Interviewer: The binder covers a surface of helices, loops and a short strand on an SCP2 domain-containing protein from a Deltaproteobacteria bacterium.

The target is: MKFNNAKEVFERMPESFDSEAAEGVNVVYQFNINDATPADYTVKIKDGALEVSAGVHENPTLNLSMSEENWLKLVEGKLNPAMAFMSGKIKAKGDLFVAQKFGTYFKLS

The starting nanobody is: QVQLQESGGGLVQAGGSLRLSCAVSGITFREVAMYWYRQAPGKQRELVAIILGEKMIDYADSAKGRFTISRDNTKNTVYLQMDNLKPEDTAVYYCNARDWDGDYWGQGTQVTVSS

Here is the predicted structure of the unmutated complex.
Amino acid sequence: MKFNNAKEVFERMPESFDSEAAEGVNVVYQFNINDATPADYTVKIKDGALEVSAGVHENPTLNLSMSEENWLKLVEGKLNPAMAFMSGKIKAKGDLFVAQKFGTYFKLS
Amino acid sequence: QVQLQESGGGLVQAGGSLRLSCAVSGITFREVAMYWYRQAPGKQRELVAIILGEKMIDYADSAKGRFTISRDNTKNTVYLQMDNLKPEDTAVYYCNARDWDGDYWGQGTQVTVSS
């Protein structure tokens, strides 16, 4: 799936969200897409429910930071996460096991 | 204070195996990406293997099929299993941890592969 900008990706997350895969999950992902407008998005997943909003959460489970270009590449499957983290294209603060699970809450279609 | 301590190096004949360990303390282990690097005499330090979280693993081409990186979060330890060793694998092997705030290195362990 192709996206035009970071905002579109966050707005369309509910379309592919897998509530069954997220059963029993309680996490808050804080995204900073450092060259986008808006730059900050909070993605909350609680017990199979998804909430996506612009803004900054006070106590996220994990902070992720990247450029809009790299965010789009990542969601389009064009960016290897392990190599991106090594090269500094993706920065993360918090539990990295939580980071690697993010994609598992969304259906491939 | 963050500390990384490598062990498991030594002298081994070509075709043999070694298992390197890196014990990590002074930092929350689940919050760091773990790497193995090596440096042969007169060469630049080069990446060998990466583990991010539990399942995001990658290897340098020279290591693929022969080396396996893993981690044990109950022991705060990362491992490098090295099989079918070759003389060109002779190097000091370093573990490296990275998080948001920093880049931390061990002191290294010597691996010597004789023909």

How do they meet?

Designer: All structures and binding outcomes here are computed, not measured. Numbering sequentially along each chain, the binder's CDR2 covers target M83, F85, M86, L96 and Q100, CDR1 reaches target G94 to F97, and CDR3 lies on the target's K91 to K93 strand. Each variant edits the best binder so far, the parent.

Interviewer: If K55Y and W100Y were made, would binding suffer?

Designer: No, predicted binding improves, and this becomes the parent. In CDR2, Y55 keeps lysine's backbone hydrogen bond to target Q100, adds one to that residue's backbone, and packs against it. In CDR3, the smaller Y100 gives up target S65 but still covers the strand. The firmer hold on Q100 may explain the gain, though neither edit is tested alone.

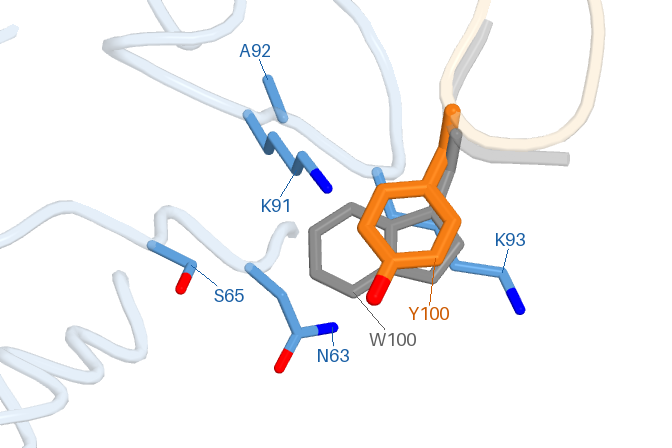
W100Y beside target S65 and K91 to K93, with the old side chain gray, the new one orange and target residues blue. In every panel, a dashed line is a polar contact in that particular model; the text goes by what most predictions agree on, which may be fewer bonds.

Interviewer: How do R30Q and I50V alter recognition?

Designer: Predicted recognition worsens sharply, with no reliable placement of the binder. The parent's R30, in CDR1, forms a salt bridge with target D95 and packs against F97, while its I50, in CDR2, rests on target A82, M83 and M86. Glutamine lacks the charge and valine is shorter, so both grips may weaken.

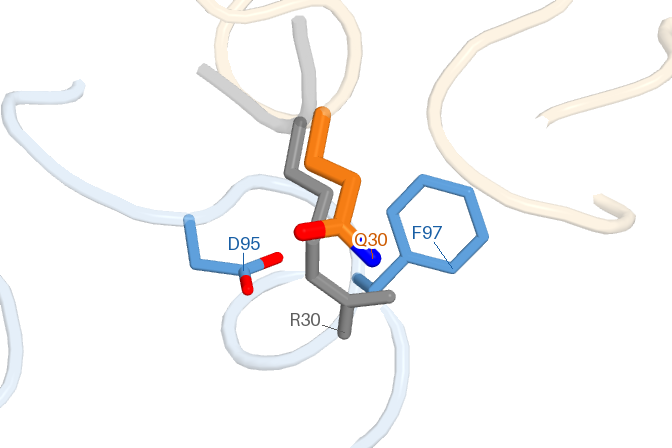
R30Q near target D95 and F97.

Interviewer: Does R30M with G53D retain, exceed or fall short of the parent's binding?

Designer: It falls far short in the prediction, and its position is uncertain. Methionine cannot form the salt bridge. G53, in CDR2, only grazes target L96, F97 and Q100, and aspartate could force a charge into that largely nonpolar spot.

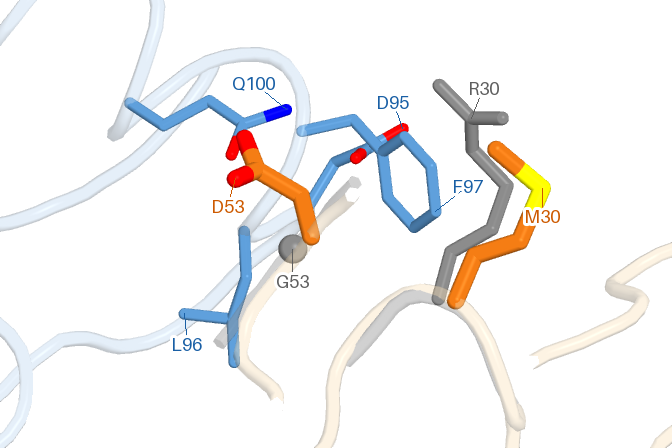
R30M and G53D, overlaid on the parent's pose, near target D95, L96, F97 and Q100.

Interviewer: Would R30Y and L52I hurt binding?

Designer: Yes, predicted binding suffers. Y30 keeps the packing on target D95 and F97 and the backbone hydrogen bond to L96, but the salt bridge goes. In CDR2, I52 keeps leucine's contacts with target F85 and L96 and adds A82. The lost charge pair is a plausible cause, though isoleucine's branching could also matter.

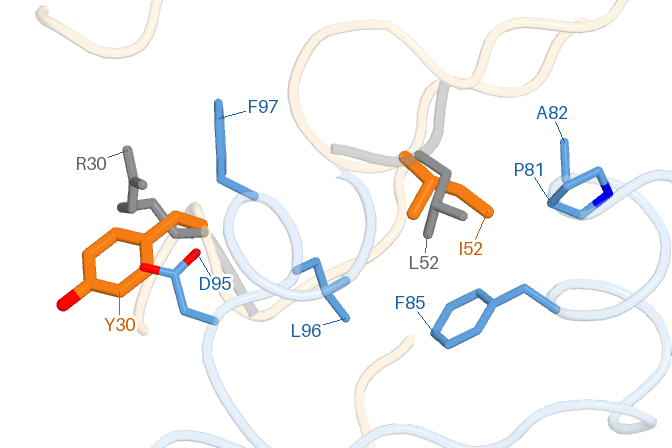
R30Y and L52I among target A82, F85, D95, L96 and F97.

Interviewer: What happens to recognition with G53V and D58N?

Designer: It is predicted to be much worse, with no dependable arrangement. Valine may crowd the spot glycine occupies. The parent's D58, in CDR2, hydrogen-bonds to target N80 and packs on M83; neutral asparagine might accept that bond less strongly.

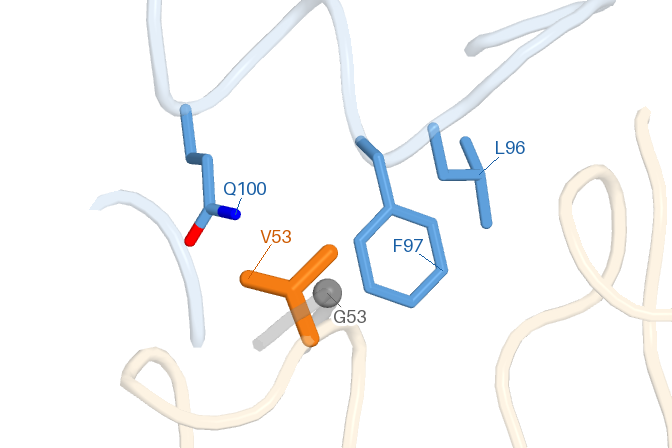
G53V near target L96, F97 and Q100.

Interviewer: Where does R30W with G53I stand against the parent?

Designer: Far below it in predicted binding, without a trustworthy fit. Tryptophan offers target D95 no positive charge, and isoleucine brings a branched side chain where the parent has none.

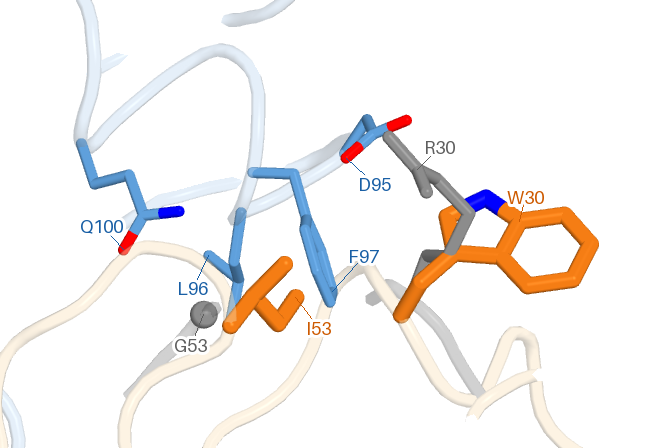
R30W and G53I on the parent's pose, beside target D95, L96, F97 and Q100.

Interviewer: Would binding suffer with L52G and Y55E?

Designer: Yes, heavily in the prediction, which finds no convincing complex. Glycine removes the side chain that meets target F85 and L96, and glutamate replaces the ring lying against target Q100. Either could loosen CDR2.

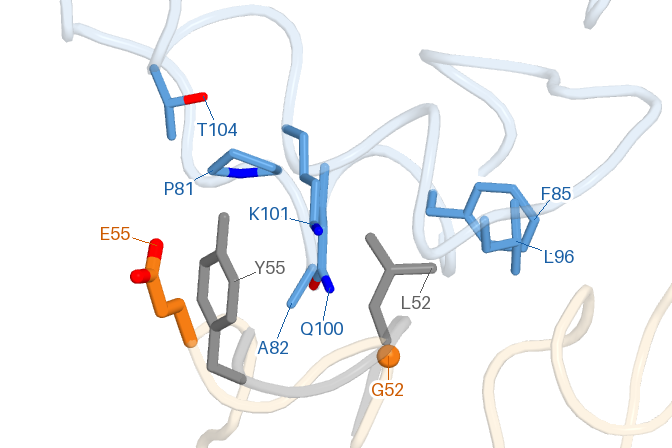
L52G and Y55E, laid onto the parent's pose, near target F85, L96 and Q100.

Interviewer: How do E31Q and G53L affect recognition?

Designer: Predicted recognition drops steeply, and the docking is unresolved. E31, in CDR1, packs on target G94, and glutamine is about the same size. I therefore suspect leucine's bulk at 53, though the lost charge could contribute.

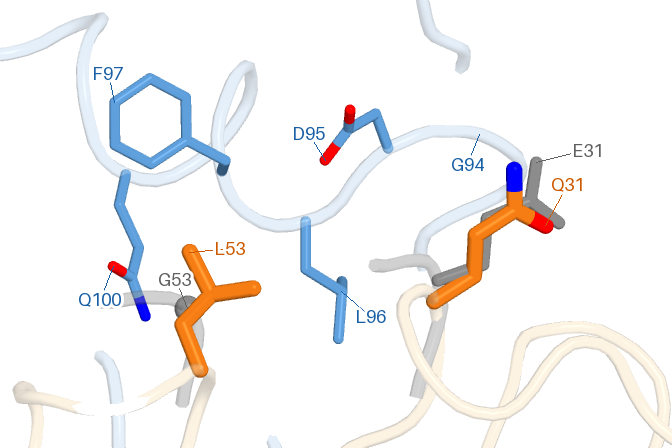
E31Q and G53L beside target G94 to F97 and Q100.

Interviewer: Does G53L with Y100I match, beat or trail the parent?

Designer: It trails badly in predicted binding, with no settled orientation. Leucine again fills the glycine site, while isoleucine replaces the flat ring spread over target K91, A92 and K93. Their effects cannot be separated.

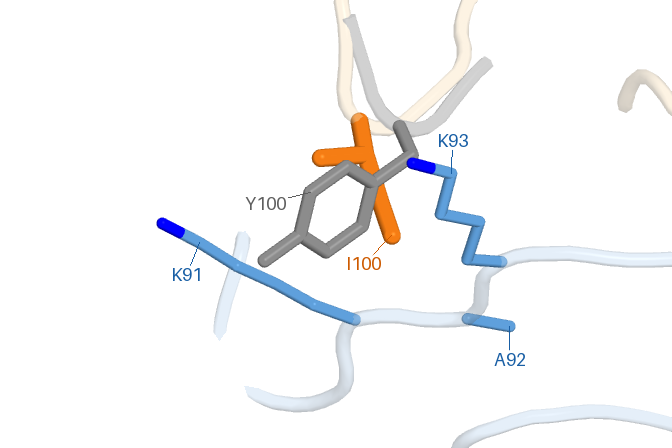
Y100I, superimposed on the parent's pose, by target K91, A92 and K93.

Interviewer: If A33F and G53D were made, would binding weaken?

Designer: Yes, a large loss is predicted, and the binder cannot be placed with confidence. A33, in CDR1, just brushes target L96. Phenylalanine might overfill that space, but G53D also appeared in an earlier steep loss, so this says little about position 33.

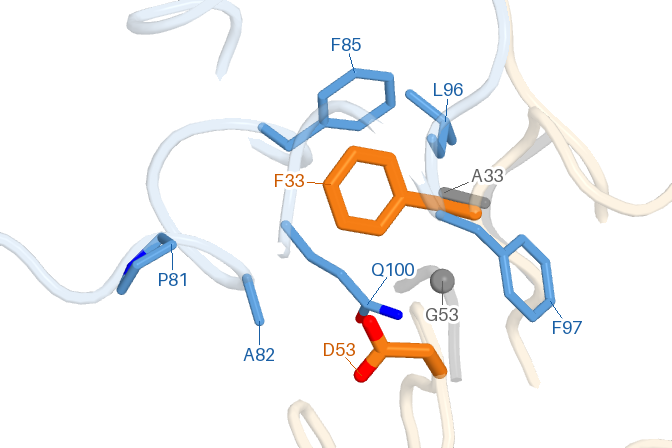
A33F and G53D on the parent's pose, near target F85, L96, F97 and Q100.

Interviewer: How do L52M and D58G change recognition?

Designer: Predicted recognition worsens. M52 still packs on target F85 and L96, but G58 loses the hydrogen bond to target N80 and only skims M83. The binder's I50 also loses target M83, and its Y100 loses target A92. That suggests position 58 helps seat the binder.

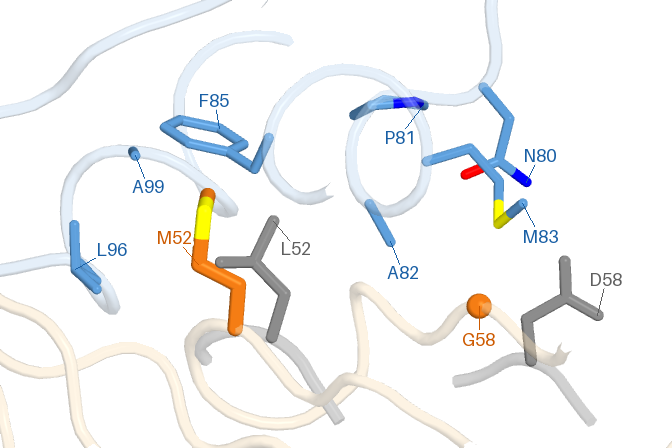
L52M and D58G among target N80, A82, M83, F85 and L96.

Interviewer: Does E31M with Y100R keep, surpass or miss the parent's binding?

Designer: It misses by a wide predicted margin, with no credible pose. Methionine removes the acid beside target G94. Arginine replaces the aromatic ring with a positive charge near target K91 and K93, which may repel it.

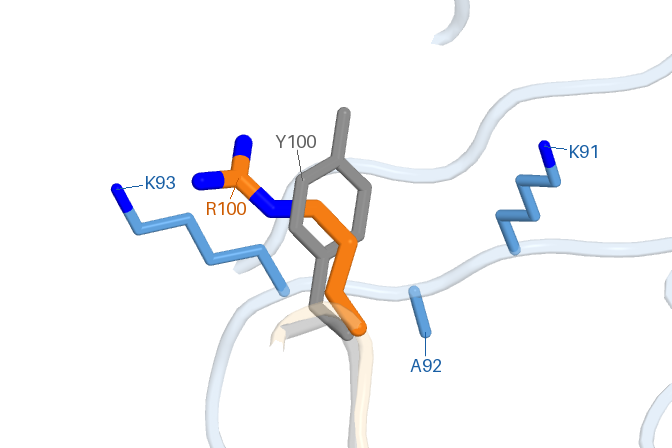
Y100R beside target K91, A92 and K93.

Interviewer: Would I50L and E54Q cost any binding?

Designer: Yes, predicted binding declines. In CDR2, Q54 preserves glutamate's packing on target F97 and backbone hydrogen bond to Q100. But L50 makes only glancing contact with target A82, M83 and M86, and the binder's D58 loses its bond to target N80. Isoleucine's shape seems to suit this patch better.

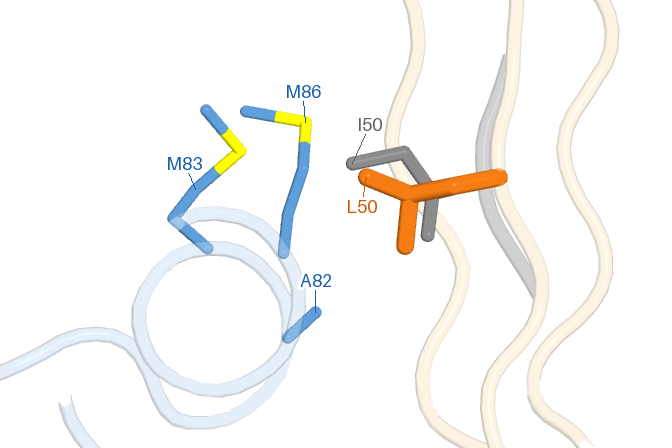
I50L near target A82, M83 and M86.

Interviewer: What do R30S and G53F do to recognition?

Designer: It deteriorates greatly in the prediction, leaving the binding mode unclear. Serine is too short and uncharged to replace arginine against target D95 and F97, and a phenyl ring at 53 probably has no room.

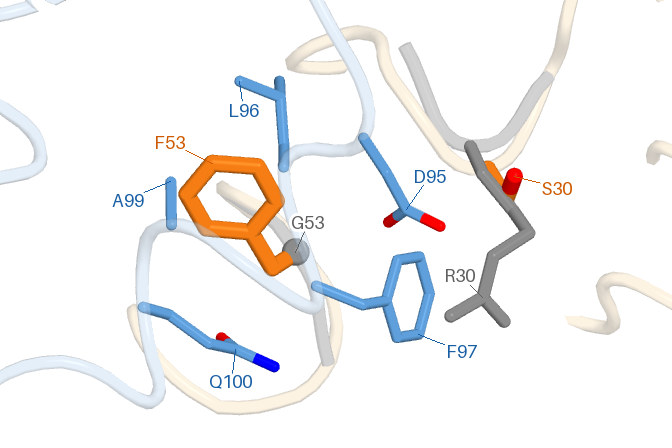
R30S and G53F, overlaid on the parent's pose, by target D95, L96, F97 and Q100.

Interviewer: Does R30L with E54Y hold, exceed or fall below the parent's binding?

Designer: It is predicted to fall far below, with no firm placement. Leucine cannot pair with target D95, and tyrosine adds bulk where E54 already meets target F97. Either may be responsible.

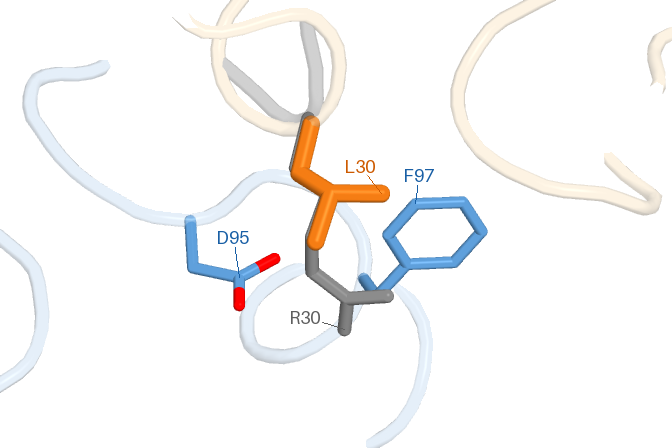
R30L near target D95 and F97.

Interviewer: If A33L and Y35V were made, would binding suffer?

Designer: No, predicted binding improves, making this the parent. L33 packs against target F85 and M86, which alanine did not reach. V35, also in CDR1, gives up tyrosine's contact with M86 and has no consistent partner on the target. Leucine appears to take over that hydrophobic patch, perhaps using room the smaller valine frees.

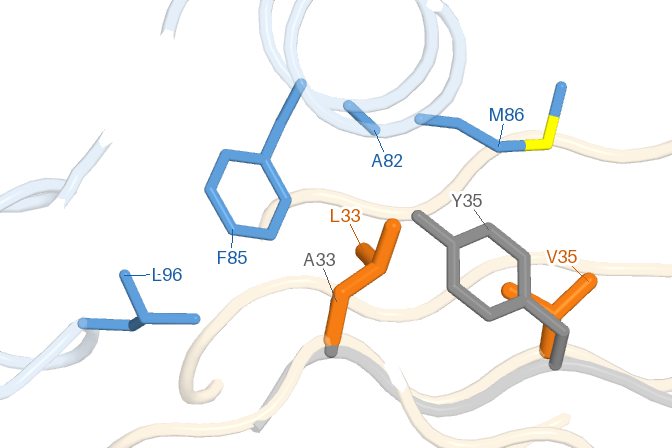
A33L and Y35V near target A82, F85, M86 and L96.

Interviewer: How do D58E and R98Q alter recognition?

Designer: Predicted recognition improves, and both edits are kept. The longer E58 retains the hydrogen bond to target N80 and now packs on N80 and M83, while the binder's framework L47 also gains target M83. In CDR3, Q98 loses arginine's hydrogen bond to the backbone of target M86, staying only loosely near it. The added packing may outweigh that loss.

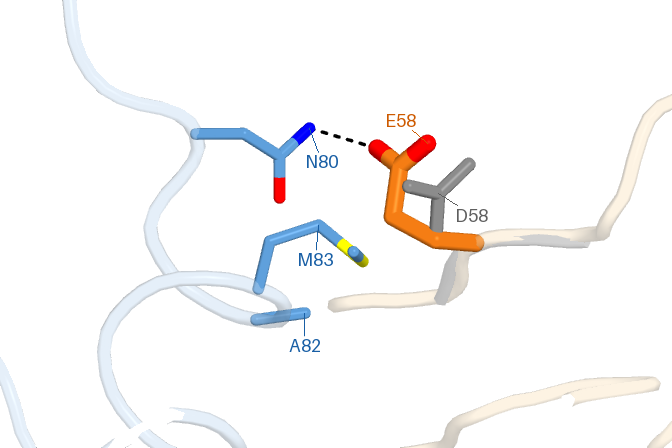
D58E beside target N80, A82 and M83.

Interviewer: Which design is best overall?

Designer: That one, carrying A33L, Y35V, K55Y, D58E, R98Q and W100Y. Its predicted binding is far better than the start's, and the modelled interface is confident.

Its sequence is: QVQLQESGGGLVQAGGSLRLSCAVSGITFREVLMVWYRQAPGKQRELVAIILGEYMIEYADSAKGRFTISRDNTKNTVYLQMDNLKPEDTAVYYCNAQDYDGDYWGQGTQVTVSS

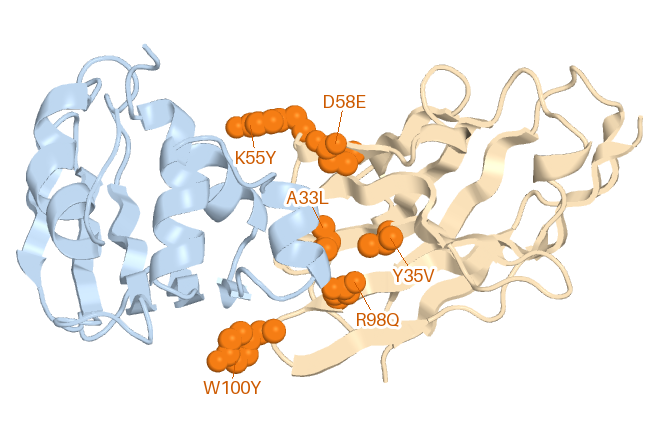
The final complex, target pale blue and binder pale orange, with side chains that differ from the start as orange spheres.

Interviewer: What does this target want from a binder?

Designer: The predictions favor well-fitted aliphatic side chains over target A82, M83, F85, M86 and L96, supplied by the binder's L33, L47, I50 and L52. Around that core, they favor arginine at binder position 30 for target D95, tyrosine at 55 for target Q100, a long acid at 58 for target N80, and an aromatic ring at 100 for the target's strand. The binder's R30, E54, R71 and N73 also surround target F97.

They disfavor replacing R30 or putting a side chain at binder position 53, since every such variant loses ground. Reshaping the binder's I50 or L52, or removing the ring at 100, also looks unfavorable. All edits come in pairs, so these preferences for single positions remain inferences.